# Side-chain substitutions in a nanobody designed against a Leisingera transcriptional regulator

The target was a winged helix-turn-helix transcriptional regulator from an unclassified Leisingera, or possibly one domain of it.

Target sequence: MTDHSPEICRSECLLNGALEFFGDCWSLLIVRDLLQGPKQFSQILRMEEGISTGTLTNRLSRLVSLGVLARQVCENDRRAVSYELTDKGRALEPVLLEMALWMAEHTDTEFPPEDLEMLHGRAREICQTRMNRDG

Starting nanobody, numbered sequentially along the chain: QVQLVESGGGLVQAGGSLRLSCAASGYTGNILSIGWFRQAPGKEREGVAAMFEFLGTILYADSVKGRFTISRDKGKNTVYLQMDSLKPEDTATYYCAAQVASGRFSSKVHWGQGTQVTVSS

Computed backbone of the complex, before any changes:
């Protein structure tokens, strides 16, 4: 992880752009955990996949600079810092859902069909709500 | 062997409440999701509420949103369905099902025997 600040994208392809934002092993997992609500650094550090403190520090800083996360200092304890998703960050939820659904559909992962239907419906609902709000 | 044991079903008047429990045991892999499903006579089984480990997602069927609440006691590996403001159309056999990891990116679904919920008007 020696260079985390690309100045020029490799192409104007939007998929390439997304990979330059989130194409590492950790950024979308951090987003995953913050979909549950705001968390302090130590809470995010405990993710099952085992992120290092240095990597977590770097990824949080980058996600804040991209406007995906907001960093909040607690009013009652100036050393207590939490991170939470912005509206821009929460807009990744259907993307994460569709990635997980692809895994469910293309691996030996048994799901009740009703759960797959509910998860697909959730992804569509989020996208439709965002489009209506913008429209 | 993985076992799911439901309890808490019964007869209740419309407007009443019930709390279902599902205790999971005998699994060796992680529980990746767990949820409640129901089937009324002559109807297809439908999902009611589920907790998915990925994304920390909890989802409800539209017909029960605001009335039912799924929760989990992580220490006991027990999942609950709190059912409030019950209606006669909630009458069904309620099943618990758990998705259990069986290898890298593989899993199996295990079902309980079901518990009857009957809501009288």
């Amino acid at each position: 992880m020696t260079d985390h600040s690309p100045e020029i994208c490799r192409s104007e392809c939007l998929l390439n752009g997304a990979l330059e934002f989130f194409g590492d092993c950790w950024s979308l997992l951090i987003v995953r955990d913050l979909l549950q609500g705001p968390k302090q650094f130590s809470q995010i550090l405990r993710m099952e996949e085992g992120i290092s403190t240095g990597t977590l520090t770097n990824r949080l800083s980058r996600l804040v600079s991209l406007g995906v996360l907001a960093r909040q200092v607690c009013e009652n304890d100036r050393r207590a810092v939490s991170y939470e998703l912005t509206d821009k960050g929460r807009a990744l939820e259907p993307v994460l859902l569709e990635m997980a659904l692809w895994m469910a559909e293309h691996t030996d992962t048994e799901f009740p069909p009703e759960d797959l239907e509910m998860l697909h419906g959730r992804a569509r609902e989020i996208c439709q709500t965002r489009m209506n709000r913008d429209g | 062997q993985v076992q799911l044991v439901e309890s808490g079903g019964g007869l209740v008047q419309a407007g009443g409440s019930l709390r279902l429990s599902c205790a999971a045991s005998g699994y060796t892999g992680n529980i990746l999701s767990i949820g409640w499903f129901r089937q009324a006579p002559g109807k297809e089984r439908e999902g009611v509420a589920a907790m998915f480990e990925f994304l920390g997602t909890i989802l409800y069927a539209d017909s029960v949103k605001g009335r039912f609440t799924i929760s989990r006691d992580k220490g006991k590996n027990t999942v609950y369905l709190q059912m409030d403001s019950l209606k006669p159309e909630d009458t069904a056999t309620y099943y618990c099902a758990a998705q259990v990891a069986s290898g890298r990116f593989s899993s199996k679904v295990h079902w309980g025997q079901g518990t009857q919920v009957t809501v009288s008007s």

Every structure and every effect on binding described here came from computation, not experiment.

Step 1. Scoring of glutamine 99 to alanine with valine 109 to isoleucine, both in the binder's CDR3, placed the variant far above the starting design. Each position gave up a hydrogen bond to target Glu110 but kept its packing, Ala99 on target Phe111 and Ile109 on the target loop from Glu110 to Pro112. Binder Leu32 and Ser33 also came to rest on Phe111, and binder Phe105 traded a backbone hydrogen bond to target Thr109 for one to Asp108. A closer nonpolar fit around the Phe111 ring may explain the gain, though neither substitution could be credited alone. Both were kept in the running best.

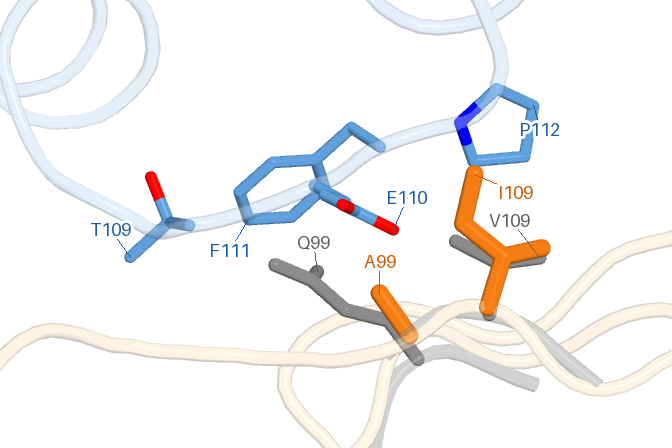
Glutamine 99 to alanine and valine 109 to isoleucine beside target Thr109 to Pro112, with old side chains gray, new ones orange and target residues blue. Each close-up shows one of several predicted models, with close polar atoms joined by dashes; the discussion ignores those that don't recur across predictions.

Step 2. In the computational screen, asparagine 30 to proline in CDR1 with glycine 56 to glutamate in CDR2 was predicted to leave binding about unchanged. Asn30 had only grazed target Glu48, and proline made no steady contact. Glutamate, like the glycine before it, merely brushed target Gln36. Both positions appeared peripheral, although binder Phe54 and Leu55 rearranged their packing. Neither substitution was kept.

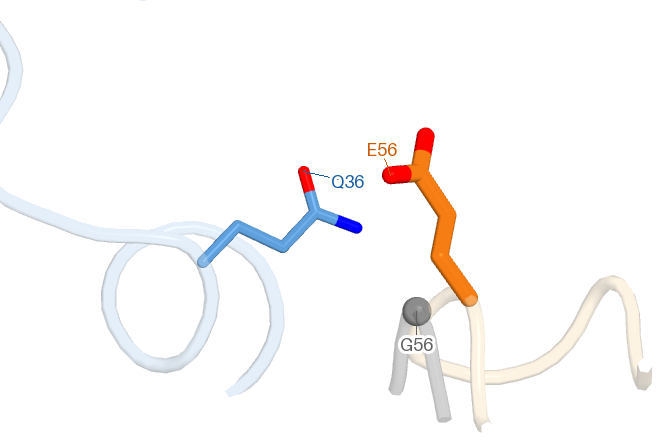
Glycine 56 to glutamate near target Gln36.

Step 3. With phenylalanine 105 to asparagine in CDR3, the binder was predicted to hold the target far less firmly. The phenylalanine had packed on target Met103 and Thr107, where a helix gives way to a loop, and its backbone had bonded to Thr107 and Asp108. The variant could not be placed reliably, suggesting that a small polar amide was a poor replacement for this hydrophobic anchor. Phe105 stayed.

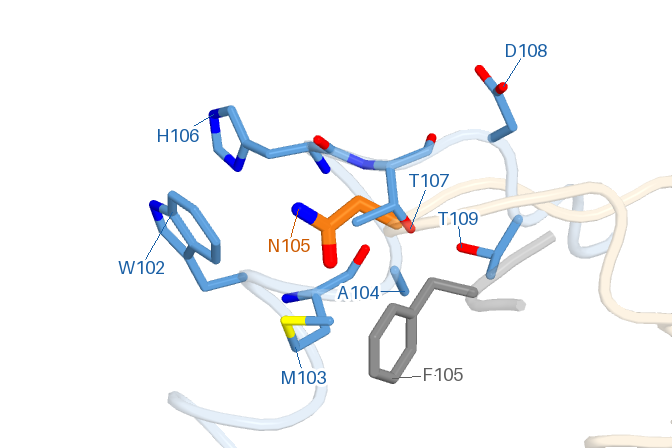
Phenylalanine 105 to asparagine, laid onto the earlier pose, near target Met103, Thr107 and Asp108.

Step 4. Leucine 59 to tyrosine in CDR2 made the binder bind much the same in the model. Leucine had touched target Met118, Leu119 and Arg122, whereas tyrosine reached only Met118. The pose shifted, bringing binder Phe37, Ala50 and Phe52 against Met118 while loosening packing on target Phe111 and Pro112. Gains and losses apparently balanced, and leucine was retained.

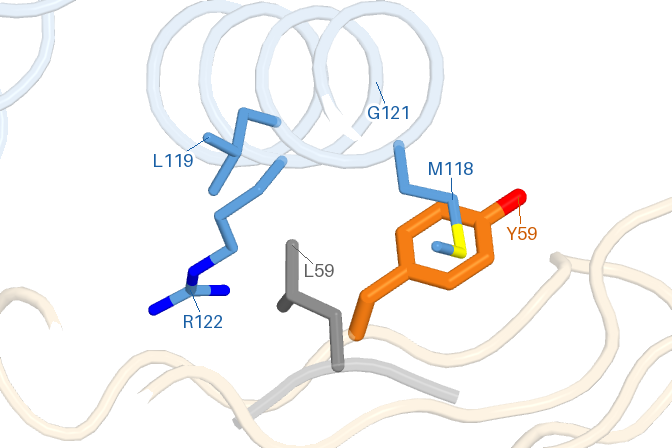
Leucine 59 to tyrosine beside target Met118, Leu119 and Arg122.

Step 5. Scoring of phenylalanine 52 to tyrosine in CDR2 placed it below the running best. The ring still packed on target Asp115 and Leu119, and the new hydroxyl added a hydrogen bond to Asp115. The contacts alone did not explain the loss, though stripping water from a hydroxyl can cost more than its bond repays. Phenylalanine remained.

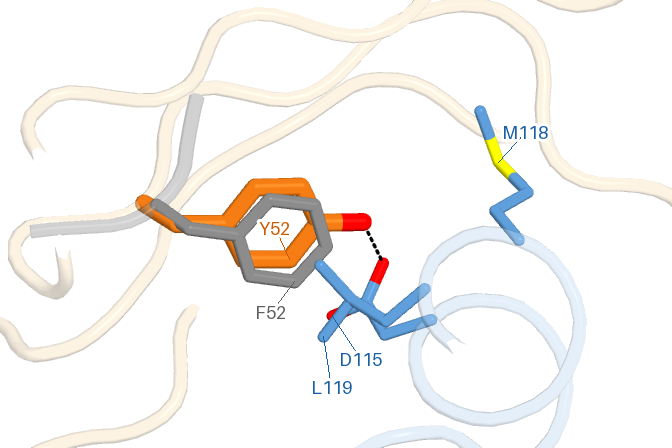
Phenylalanine 52 to tyrosine beside target Asp115, Met118 and Leu119.

Step 6. Serine 107 to glycine in CDR3 was predicted to have little effect on binding. Serine's packing on target Thr109 and its side-chain hydrogen bond to the backbone of target Glu110 disappeared. The backbone pairing with target Asp108 and Glu110 survived, however, and binder Phe105 and Ser106 gained backbone bonds to Thr109. This position seemed to work mainly through its main chain. The running best was unchanged.

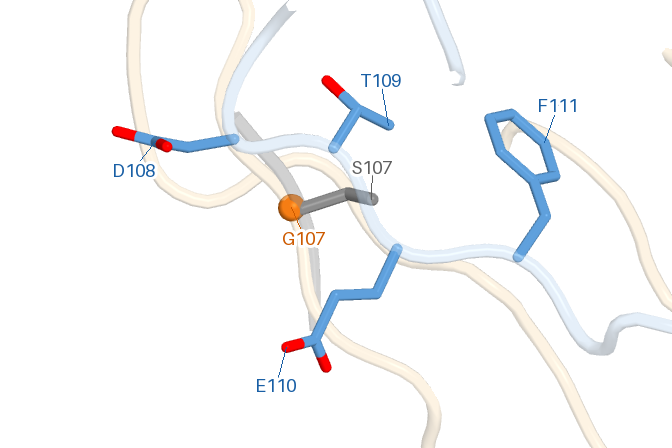
Serine 107 to glycine along target Asp108 to Phe111.

Step 7. With isoleucine 109 to glutamate, the modelled binder held the target much less firmly. Glutamate still touched target Phe111 and Pro112, and it paired with the backbone of Glu110 in place of packing on that residue. Elsewhere, binder Leu55 lost its packing on target Arg32, and binder Phe105 lost its packing on Thr107 and its bond to Asp108. A carboxylate probably suited neither the nonpolar surface nor the acidic residues around it. Isoleucine was kept.

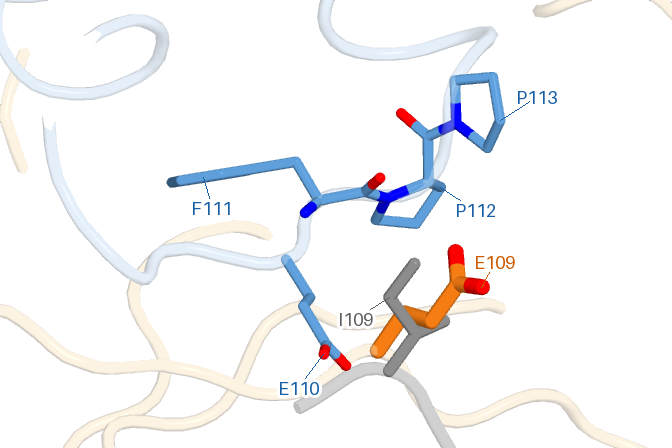
Isoleucine 109 to glutamate beside target Glu110 to Pro113.

Step 8. Serine 33 to methionine in CDR1 made predicted binding far worse. Serine had fitted against target Phe111, and no dependable pose emerged with methionine. The longer side chain probably lacked room beside the ring, so added hydrophobicity was of no use. The substitution was dropped.

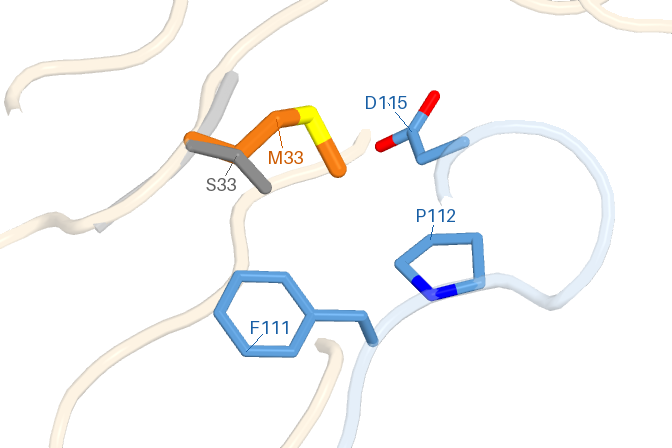
Serine 33 to methionine, laid onto the earlier pose, near target Phe111, Pro112 and Asp115.

Step 9. Scoring of alanine 99 to glycine placed it far below the running best. Alanine's methyl group had packed on target Phe111, and without it the complex could not be modelled with confidence. Both glutamine and alanine had offered the ring a surface, whereas glycine had no side chain and may also have made CDR3 too flexible. Ala99 stayed.

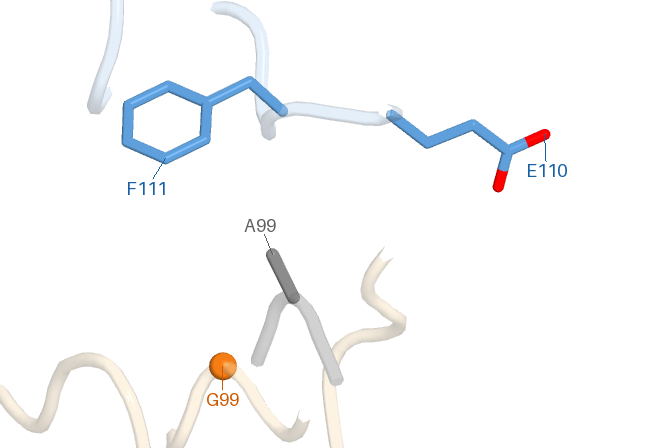
Alanine 99 to glycine near target Glu110 and Phe111.

Step 10. In the screen, threonine 57 to tyrosine in CDR2 was predicted to strengthen binding. Threonine had scarcely reached target Leu119. Tyrosine packed on target Glu93, Leu97, Leu119 and Arg122 and formed a hydrogen bond to Glu93. Its ring appeared to fill unused space between helical segments while presenting a polar tip to the carboxylate. This variant became the running best.

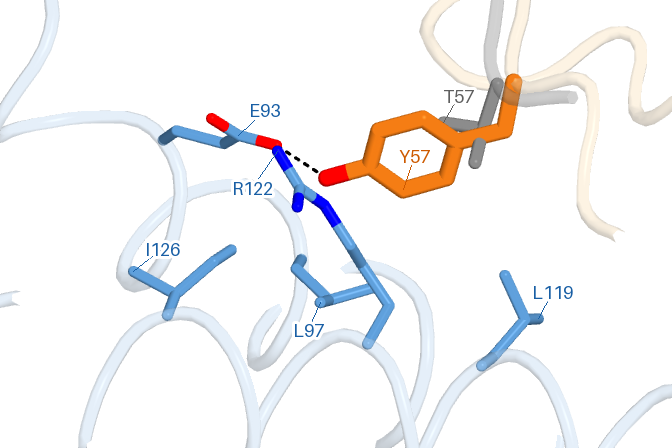
Threonine 57 to tyrosine among target Glu93, Leu97, Leu119, Arg122 and Ile126.

Step 11. With asparagine 30 to arginine in CDR1 and lysine 108 to histidine in CDR3, the binder was expected to hold the target about as firmly. Arg30 turned a glancing contact with target Glu48 into a salt bridge, and binder Glu53 no longer lay near that like charge. His108, like lysine, only skimmed target Glu110, while binder Ser107 lost its backbone pairing there. The salt bridge may have been too exposed to matter, or offset by the lost bond. Neither substitution was adopted.

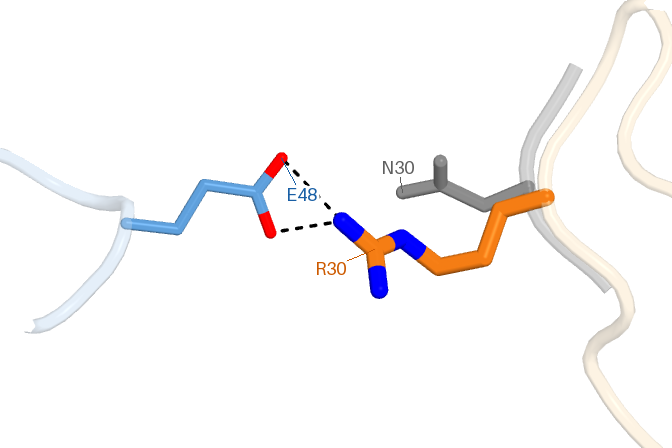
Asparagine 30 to arginine near target Glu48.

Step 12. Tyrosine 57 to alanine made the binder bind far worse in the model. The hydrogen bond to target Glu93 vanished, along with all packing on Glu93, Leu97, Leu119 and Arg122. A methyl group was evidently too short to reach these residues, and tyrosine was retained.

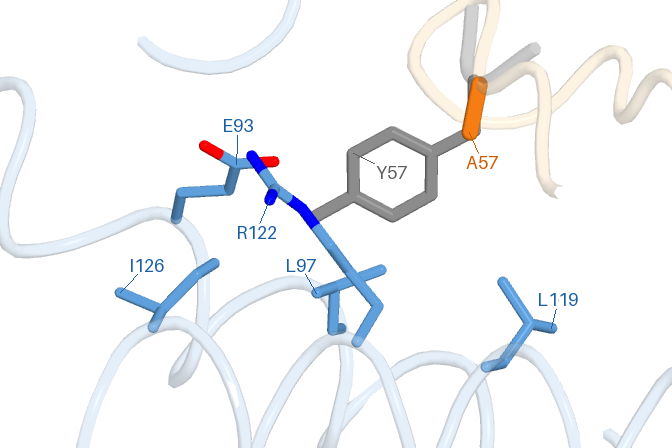
Tyrosine 57 to alanine facing target Glu93, Leu97, Leu119 and Arg122.

Step 13. Scoring of phenylalanine 54 to isoleucine in CDR2 placed it above the running best. Phenylalanine had packed on target Leu96, Leu97 and Ala100, while isoleucine touched only Ala100. Binder Glu53 also ceased to lie close to target Glu48, but the same relief had accompanied no net gain in step 11. The contacts therefore left the improvement unexplained, though the smaller side chain may have fitted with less strain. Ile54 joined the running best.

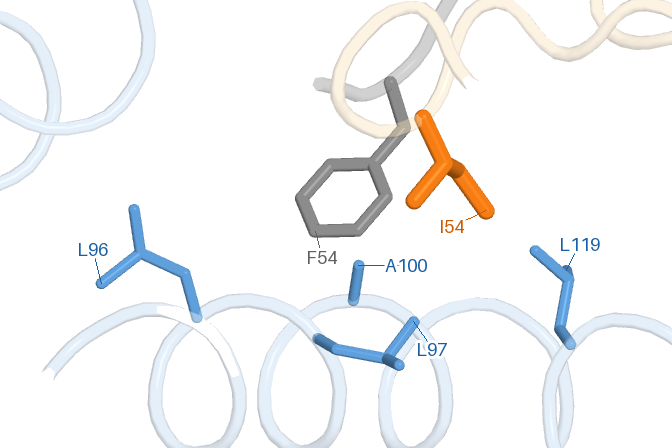
Phenylalanine 54 to isoleucine near target Leu96, Leu97 and Ala100.

Step 14. Leucine 55 to asparagine in CDR2 with serine 106 to histidine in CDR3 was predicted to weaken binding greatly. Leu55 had packed on target Arg32, Leu96 and Leu97, and Ser106 on target Asp108. The variant yielded no trustworthy pose. A polar amide against two leucines was a plausible cause, but so was crowding by histidine, and the two could not be separated. Both were discarded.

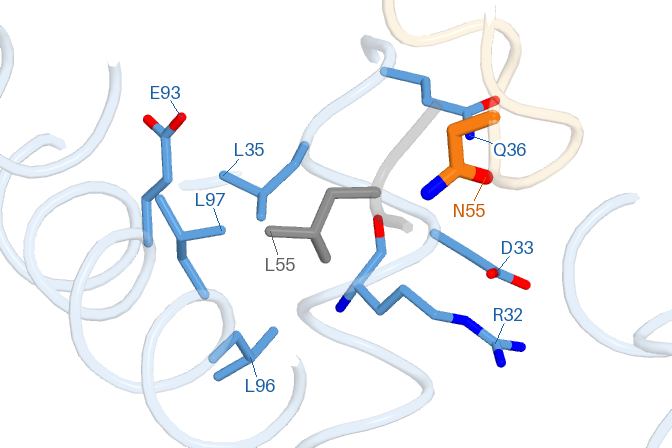
Leucine 55 to asparagine, laid onto the earlier pose, near target Arg32, Leu96 and Leu97.

Step 15. With tyrosine 57 to isoleucine and lysine 108 to arginine, the binder's computed hold on the target was far weaker. Isoleucine only grazed target Glu93, Leu97 and Leu119 and made no hydrogen bond. Binder Arg108 formed a salt bridge with target Asp108, where lysine had just brushed Glu110. Given step 12, losing tyrosine was the likelier cause, although arginine was not tested alone. Neither was carried forward.

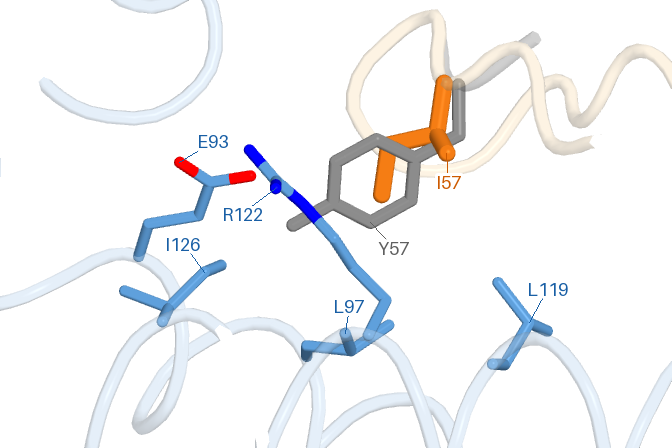
Tyrosine 57 to isoleucine facing target Glu93, Leu97, Leu119 and Arg122.

Step 16. Tyrosine 57 to histidine made predicted binding worse, though less severely than alanine had. Histidine kept the hydrogen bond to target Glu93 and the packing on Glu93, Leu97 and Arg122, but missed Leu119. Binder Leu55 gained a contact with target Leu35. The smaller, more polar ring seemed to fill the site only partly, and tyrosine remained.

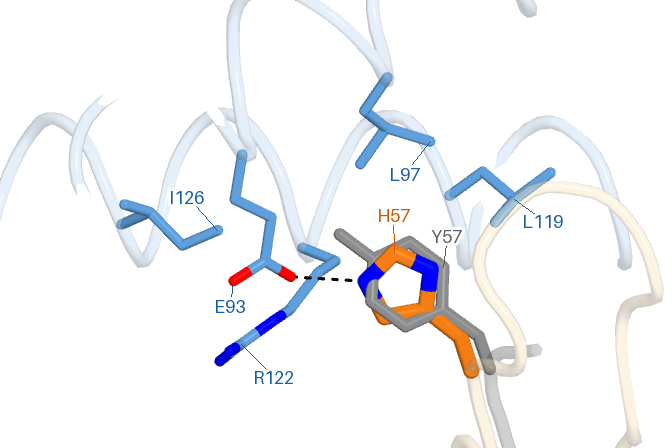
Tyrosine 57 to histidine among target Glu93, Leu97, Leu119 and Arg122.

The best design overall came from step 13 and carried phenylalanine 54 to isoleucine, threonine 57 to tyrosine, glutamine 99 to alanine and valine 109 to isoleucine. It had a confidently modelled interface and was predicted to bind far better than the starting design.

Final sequence: QVQLVESGGGLVQAGGSLRLSCAASGYTGNILSIGWFRQAPGKEREGVAAMFEILGYILYADSVKGRFTISRDKGKNTVYLQMDSLKPEDTATYYCAAAVASGRFSSKIHWGQGTQVTVSS

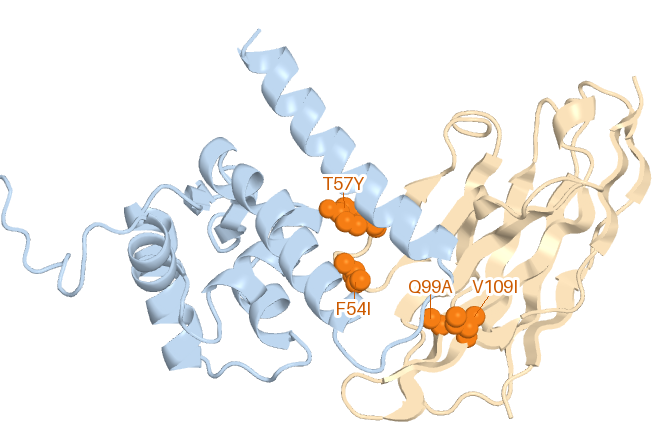
The final complex, with the target pale blue, the binder pale orange and side chains that differ from the start as orange spheres.

Against this target, the predictions favored close, largely nonpolar packing in two regions. At the target loop around Phe111, they favored small binder side chains at 33 and 99, serine and alanine, with hydrophobic Ile109 alongside. Binder Phe105 anchored CDR3 on target Met103 and Thr107, and the binder's backbone at 107 paired with the loop. On the target helices, they favored Tyr57, which both reached target Leu119 and bonded to Glu93, together with isoleucine over phenylalanine at binder 54 and phenylalanine over tyrosine at 52. Binder Leu55 and Leu59 completed this surface. The framework residues Phe37 and Trp111, and the salt bridge from binder Arg45 to target Glu114, also contributed contacts but were never varied.

The predictions disfavored a long side chain at binder 33, glycine at 99, a small polar residue at 105, a negative charge at 109 and the smaller residues tried at 57. Variants that added a hydrogen bond or salt bridge without improving packing brought no predicted gain.